Student: How does this starting minibinder sit on its target, a VOC family protein?

Target: MTAPAPAPAPARVSFAALNIDCTDADALAGFWGKALGRPVSPGKVAGDTAVDTAGPESGPRMIFHTVPEVDTATNGFRPVLVTEYYADELDRLTGLGAKPVDEVSLPELRWTTLTDPAGNEFDLVTLLQV

Binder: MSLEEQFAQELAQALKEVDSPEDMVFAFFNAYQAVRKQNGLDSAEERAELRKIFRKVYKKFARERGLDVSEFEEADDEEDEEERRRRRRRRN

Co-folded model of the target and the binder:
């Protein structure tokens, strides 16, 4: 057995939520709530249903968004990452091959929607004020 | 219903359960994404238009709740003031 490779530096992002587009959020959240043994609750926005997290070891929240049609080019799964080191982590992710496709930058709110190298969308959100 | 009105509705609903600054950021984020997805706004031009509308809604909300929007207010006020000066010059 070879010596293990050195661990990469800890990433300063957390996988806070998985957003999922679907045509029936209640039904799909019901399935995943049962599959994961986690409670299901109404989402905070219209047409959403959530499978809540029971803590860090149970995984991220799952947020199911009812949409008229799901994009068949993707499965509609979009990770939401959070960070306190937004500028550094945005640079790091783009250096890894992510590409920004939408950026919202306001005094107390920042997030970027990116694609991974395969074209799958995800979001990087900061909780830091300015 | 206009995108501005849709944002206002989604945000009002999302904020009913806000307990922290983190919850507030997610309320805005989720409302933005919900409106975008519900209306199929995916192109660069459509996202740019959505950002403009969202910025307008955020500024109204932030002002009403006493959040610091002075940077946006100063820029908007300068543009509004310049427009008023141009109108006065034409009328005089």
């Amino acid at each position: 057995m070879t010596a293990p490779a050195p661990a990469p530096a800890p990433a300063r992002v957390s996988f806070a939520a998985l957003n999922i587009d679907c045509t029936d959020a209640d039904a799909l959240a019901g399935f995943w709530g049962k599959a994961l043994g986690r409670p299901v609750s109404p989402g905070k926005v219209a047409g959403d249903t959530a499978v809540d997290t029971a803590g860090p070891e149970s995984g991220p929240r799952m947020i199911f968004h009812t949409v008229p049609e799901v994009d068949t080019a993707t499965n509609g799964f979009r990770p939401v990452l959070v960070t306190e080191y937004y500028a550094d982590e945005l640079d790091r992710l783009t250096g890894l091959g992510a590409k920004p496709v939408d950026e919202v930058s306001l005094p107390e709110l920042r997030w970027t929607t990116l694609t991974d190298p395969a074209g799958n969308e995800f979001d990087l959100v900061t909780l830091l004020q300015v | 219903m206009s995108l501005e009105e849709q944002f206002a509705q989604e945000l009002a609903q999302a904020l009913k359960e806000v307990d922290s600054p983190e919850d507030m950021v997610f309320a805005f984020f989720n409302a933005y994404q919900a409106v975008r997805k519900q209306n199929g706004l995916d192109s660069a031009e459509e996202r740019a238009e959505l950002r403009k509308i969202f910025r307008k809604v955020y500024k109204k909300f932030a002002r009403e709740r006493g959040l610091d929007v002075s940077e946006f207010e100063e820029a908007d006020d300068e543009e509004d003031e310049e427009e008023r000066r141009r109108r006065r010059r034409r009328r005089n």

Tutor: Binder helices 2 and 3 cover target strands bearing Val80, Val104, Leu106, Leu109 and Trp111, while helix 1 reaches the target's Lys44 loop. All structures and effects here are computed rather than measured.

Student: Take threonine in place of Val25, serine in place of Lys37 and phenylalanine in place of Tyr58. Val25 touches target Leu109 and Leu127, Lys37 pairs with target Asp21, and Tyr58 meets target Leu106 and Leu109. Weaker or stronger?

Tutor: Neither, as predicted, so the start remains the incumbent. Thr25 and Phe58 keep those contacts, and Ser37 hydrogen-bonds to target Asp21.

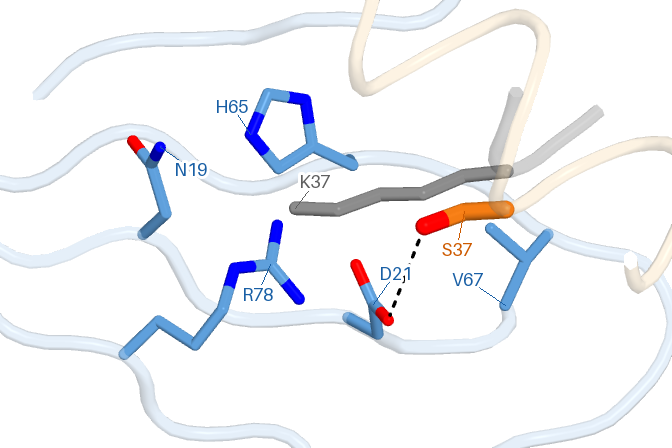
Serine (orange) in place of Lys37 (gray), near target Asp21, His65 and Arg78 (blue). Here and below, any dashes link polar atoms that lie close in one sampled model; only those that persist from model to model count as bonds in the text.

Student: Glu22 lies against target Leu127. Which way does affinity shift with aspartate in place of Glu22, alanine in place of Val25 and leucine in place of Tyr58?

Tutor: Sharply downward, the prediction says. No reliable pose emerges, so contacts cannot explain it.

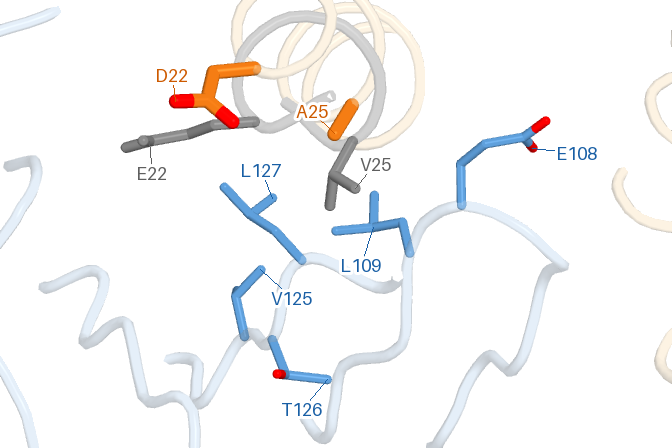
Alanine in place of Val25 and aspartate in place of Glu22, near target Leu109 and Leu127.

Student: Phe26 touches target Val82, and Phe29 target Val80, Trp111, Asp123 and Val125. Is leucine in place of Glu22, with valine in place of Phe26 and tyrosine in place of Phe29, favourable?

Tutor: Predicted to be very unfavourable, with no trustworthy placement. Disturbing both rings may spoil the hydrophobic fit.

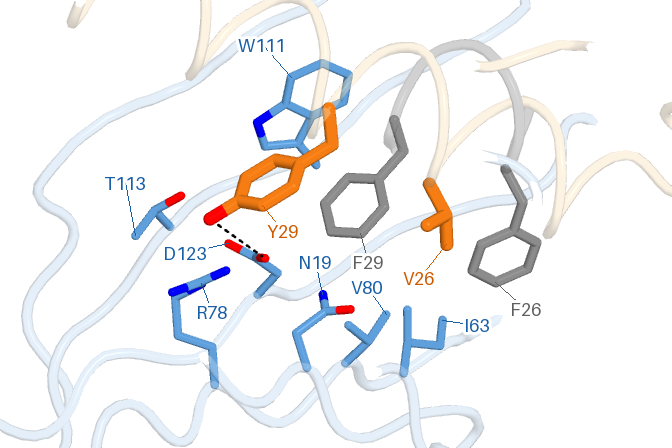
Tyrosine in place of Phe29 and valine in place of Phe26, near target Val80, Trp111 and Asp123.

Student: Ala14 shares a backbone hydrogen bond with target Lys44. Would glutamate in place of Ala14, isoleucine in place of Val25 and tryptophan in place of Phe29 improve on the incumbent?

Tutor: No, a large predicted setback, again without a dependable pose. All three are bulkier, so crowding is plausible.

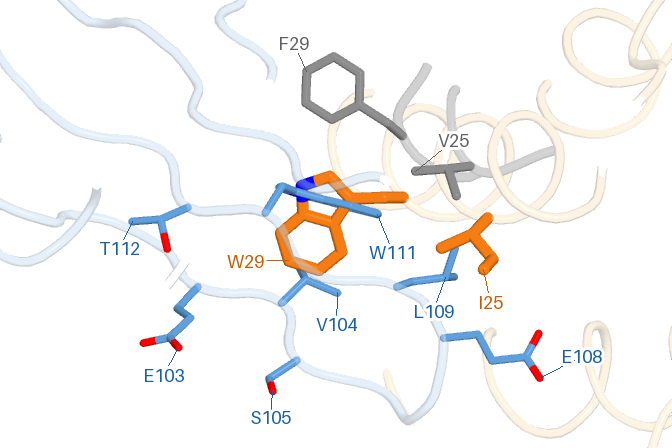
Tryptophan in place of Phe29 and isoleucine in place of Val25, overlaid on the earlier pose near target Leu109 and Trp111.

Student: Weaker or stronger with only alanine in place of Val25, beside target Leu109 and Leu127?

Tutor: Predicted stronger, and it becomes the incumbent. Ala25 touches target Glu108 and Leu109, binder Phe28 shifts onto target Leu106, and binder Gln33 hydrogen-bonds to target Asp123. The smaller side chain may let the helix settle differently. The earlier loss with Ala25 therefore probably involves its companion mutations.

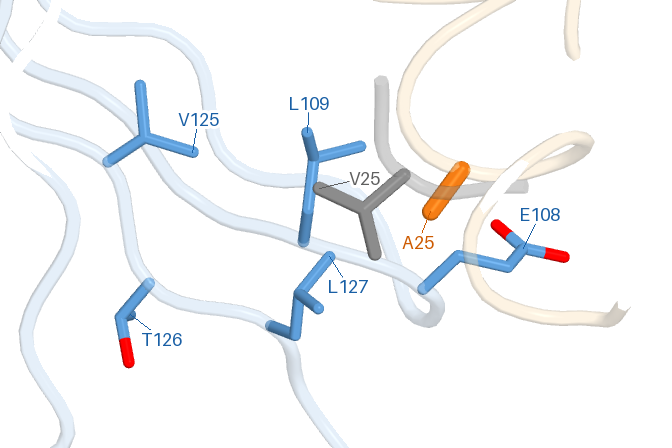
Alanine in place of Val25, near target Glu108, Leu109 and Leu127.

Student: Glu10 grazes target Val45, Lys37 sits by target Asp21 and Arg78, and Gln38 brushes target His65. Where does affinity go with isoleucine in place of Glu10, histidine in place of Lys37 and glutamate in place of Gln38?

Tutor: Likely upward, and all three carry forward. Ile10 packs against target Val45, His37 hydrogen-bonds to target Arg78, and Glu38 has no lasting partner. Added hydrophobic contact and less repulsion from that arginine could both help.

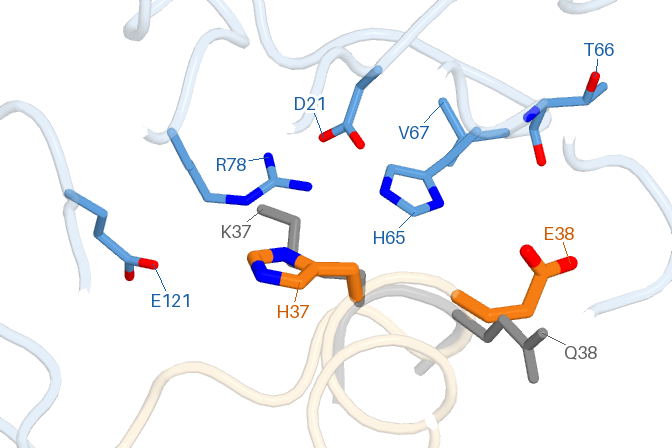
Histidine in place of Lys37 and glutamate in place of Gln38, near target Asp21, His65 and Arg78.

Student: Ala14 touches target Lys44, Phe28 target Leu106, and Arg47 pairs with target Glu121. Is histidine in place of Ala14, with arginine in place of Phe28 and leucine in place of Arg47, favourable?

Tutor: Unfavourable in the prediction. His14 hydrogen-bonds to the target backbone and Arg28 pairs with target Glu108, while Leu47 loses the salt bridge. A charge may suit the leucine surface less than a ring does.

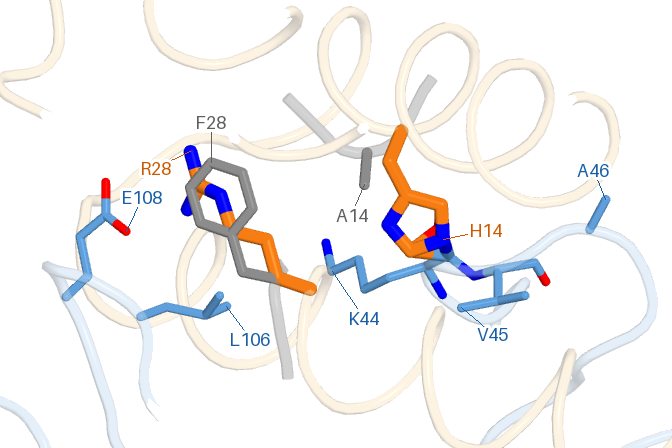
Arginine in place of Phe28 and histidine in place of Ala14, near target Lys44, Leu106 and Glu108.

Student: Would glycine in place of Ala27, tyrosine in place of Phe72 and phenylalanine in place of Asp76 be an improvement? Only Phe72 has steady partners, target Leu106 and Pro107.

Tutor: No, a predicted setback. Tyr72 keeps both, Phe76 skims target Ser105, and Gly27 makes no steady contact. That explains little, though glycine can destabilize a helix.

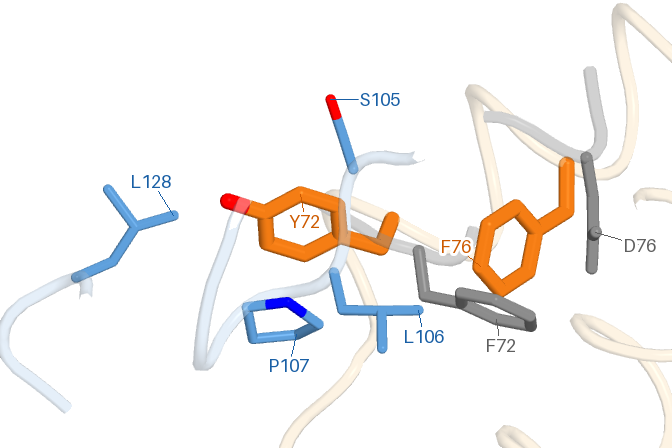
Tyrosine in place of Phe72 and phenylalanine in place of Asp76, near target Ser105, Leu106 and Pro107.

Student: Arg51 pairs with target Asp102, Leu67 touches target Glu108, and Glu71 is free. Weaker or stronger with leucine in place of Arg51, lysine in place of Leu67 and lysine in place of Glu71?

Tutor: Predicted weaker. Leu51 touches target Val104 but cannot form the salt bridge, a plausible cost. Neither lysine finds a firm partner.

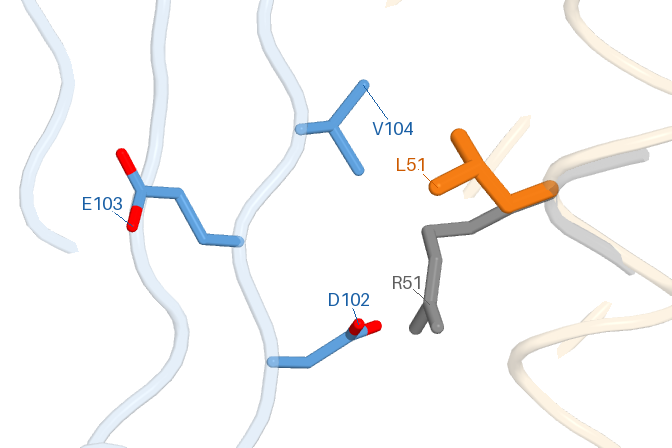
Leucine in place of Arg51, near target Asp102 and Val104.

Student: Ala34 touches target Val45, and Tyr58 now spans target Leu106 to Glu108, hydrogen-bonding to the latter. How does affinity move with methionine in place of Ala34, histidine in place of the unpartnered Glu38 and leucine in place of Tyr58?

Tutor: It likely drops steeply. Met34 keeps its contact and His38 reaches target Pro68, but Leu58 holds only target Leu106. Since phenylalanine seems tolerated there, the ring may matter more than the hydroxyl.

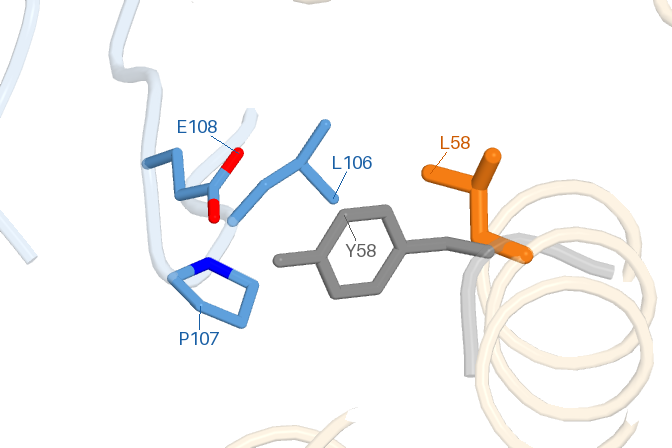
Leucine in place of Tyr58, near target Leu106, Pro107 and Glu108.

Student: Tyr32 hydrogen-bonds to target Asp102 and, like Phe54, covers target Val104 and Trp111. Is histidine in place of Tyr32, with asparagine in place of Arg47 and glutamine in place of Phe54, favourable?

Tutor: Computed as unfavourable. His32 keeps only target Trp111, Gln54 only target Leu106, and Asn47 only target Asp102. These polar replacements probably cover the hydrophobic patch poorly.

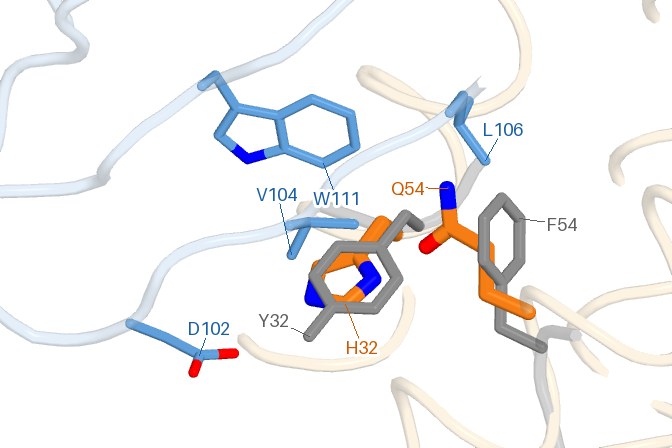
Histidine in place of Tyr32 and glutamine in place of Phe54, with the old binder overlaid on the new pose near target Val104, Leu106 and Trp111.

Student: Ile10 touches target Val45, and Glu17 pairs with target Lys44. Would proline in place of Ile10, glutamine in place of Glu17 and phenylalanine in place of Tyr32 beat the incumbent?

Tutor: No, a major predicted setback. Phe32 keeps its packing but loses the hydrogen bond, Gln17 loses the salt bridge, and Pro10 hardly reaches the target and may distort helix 1. Any could contribute.

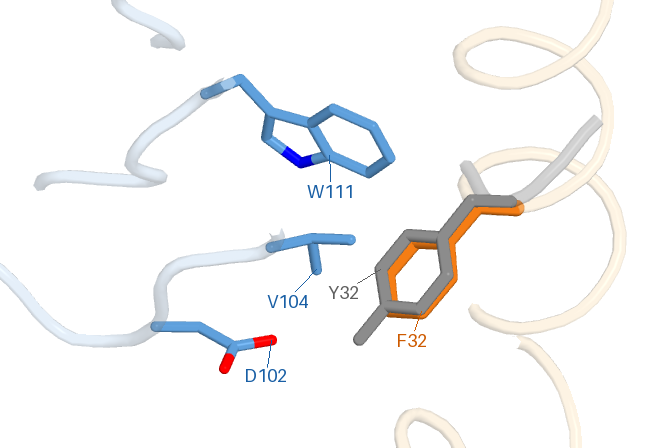
Phenylalanine in place of Tyr32, near target Asp102, Val104 and Trp111.

Student: Weaker or stronger with tyrosine in place of Phe29, phenylalanine in place of Arg47 and alanine in place of Arg51? Phe29 sits by target Val80 and Val125, and both arginines form salt bridges.

Tutor: Much weaker, as modelled. Tyr29 hydrogen-bonds to target Asp123 but leaves target Val125, and both salt bridges vanish. The new bond seemingly cannot offset those losses.

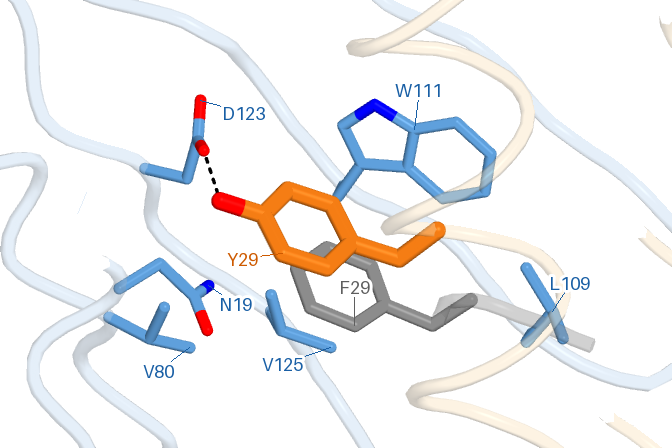
Tyrosine in place of Phe29, near target Val80, Trp111, Asp123 and Val125.

Student: Arg55 now has no steady partner. Which way does tyrosine in place of Arg55 shift affinity?

Tutor: Neither way; it is likely about unchanged, and the incumbent stays. Tyr55 packs against target Val104 and Leu106, but binder Ala14 leaves target Lys44, perhaps cancelling the gain.

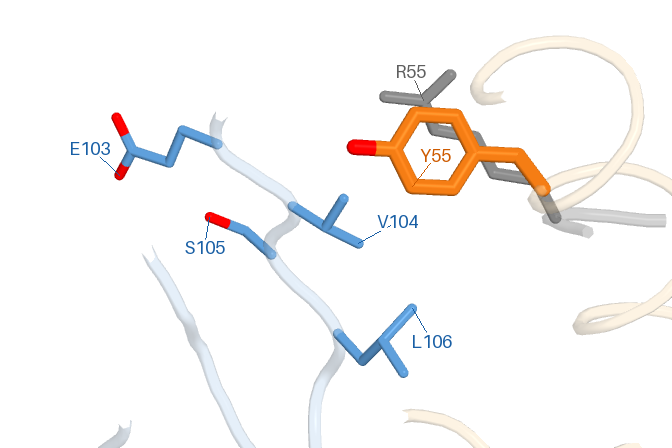
Tyrosine in place of Arg55, near target Val104, Ser105 and Leu106.

Student: Phe26 now covers target Val125 and Leu127, and His37 bonds to target Arg78. Is arginine in place of Phe26, with arginine in place of His37 and leucine in place of Arg47, favourable?

Tutor: Predicted unfavourable. Arg26 loses that packing, and Leu47 the bridge to target Glu121. Arg37 pairs with target Asp21 but brings positive charge back beside target Arg78, a possible penalty.

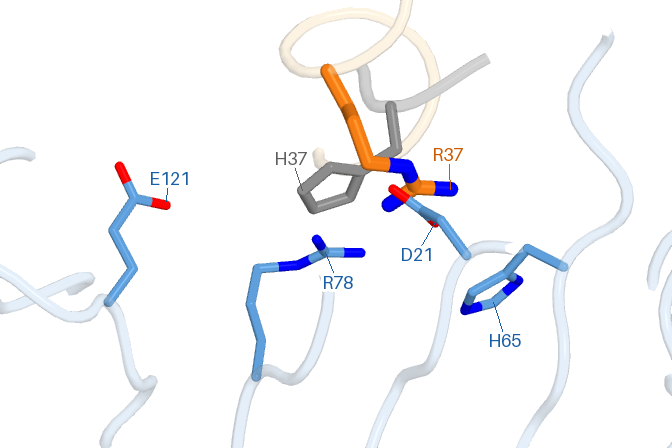
Arginine in place of His37, near target Asp21, His65 and Arg78.

Student: Would aspartate in place of Asn30, leucine in place of Arg47 and tyrosine in place of Arg55 improve on the incumbent? Only Arg47 has steady partners, target Val101, Asp102 and Glu121.

Tutor: Yes, a predicted improvement, and all three are kept. Asp30 grazes target Val45, Leu47 rests on target Asp102, and Tyr55 adds a backbone hydrogen bond with target Ser105 to its packing. Tyr55 alone looks neutral and Leu47 also appears in weaker variants, so no single mutation earns the credit.

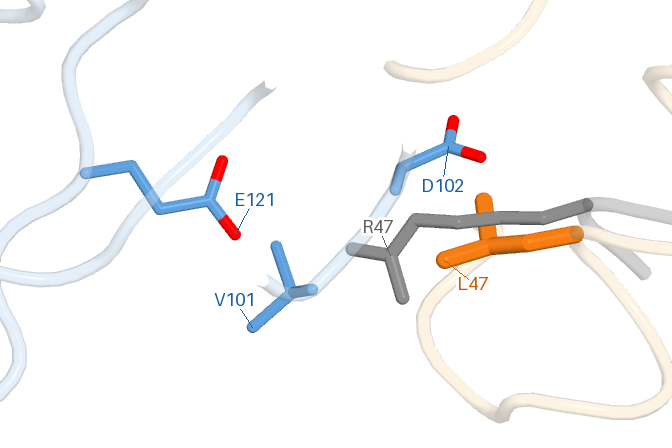
Leucine in place of Arg47, near target Val101, Asp102 and Glu121.

Student: Which design is best overall?

Tutor: That one, with a confident modelled interface and predicted binding far above the start.

Final binder: MSLEEQFAQILAQALKEVDSPEDMAFAFFDAYQAVRHENGLDSAEELAELRKIFYKVYKKFARERGLDVSEFEEADDEEDEEERRRRRRRRN

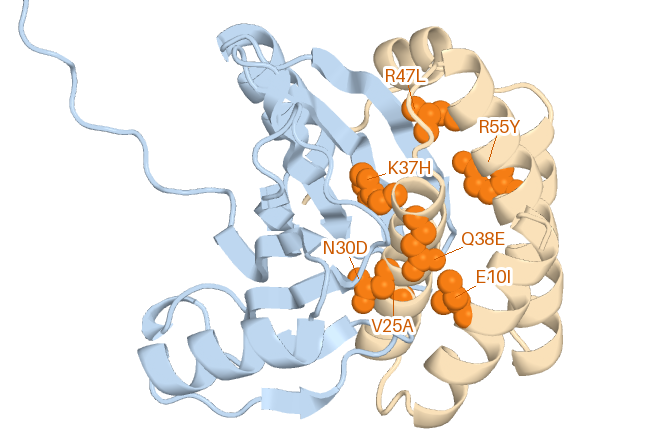
The final complex, target pale blue and binder pale orange, with side chains that differ from the start as orange spheres.

Student: So what does this target want?

Tutor: The predictions favor aromatic cover for its hydrophobic strands: binder Phe29 over target Val80 and Trp111, Phe26 over target Val125 and Leu127, and Phe28, Phe54, Tyr58 and Phe72 around target Leu106. They favor a small residue at binder position 25, the one gain shown in isolation.

Around that core, they favor binder Tyr32 and Arg51 bonding to target Asp102, His37 beside target Arg78, and Ile10 against target Val45. Leu47 and Tyr55 help only in combination with Asp30, as far as these variants show.

They lean against enlarging binder Phe29, replacing interface rings with smaller or charged side chains, removing Arg51, and putting proline or glycine within the helices. These warnings come from grouped mutations, so each remains an inference.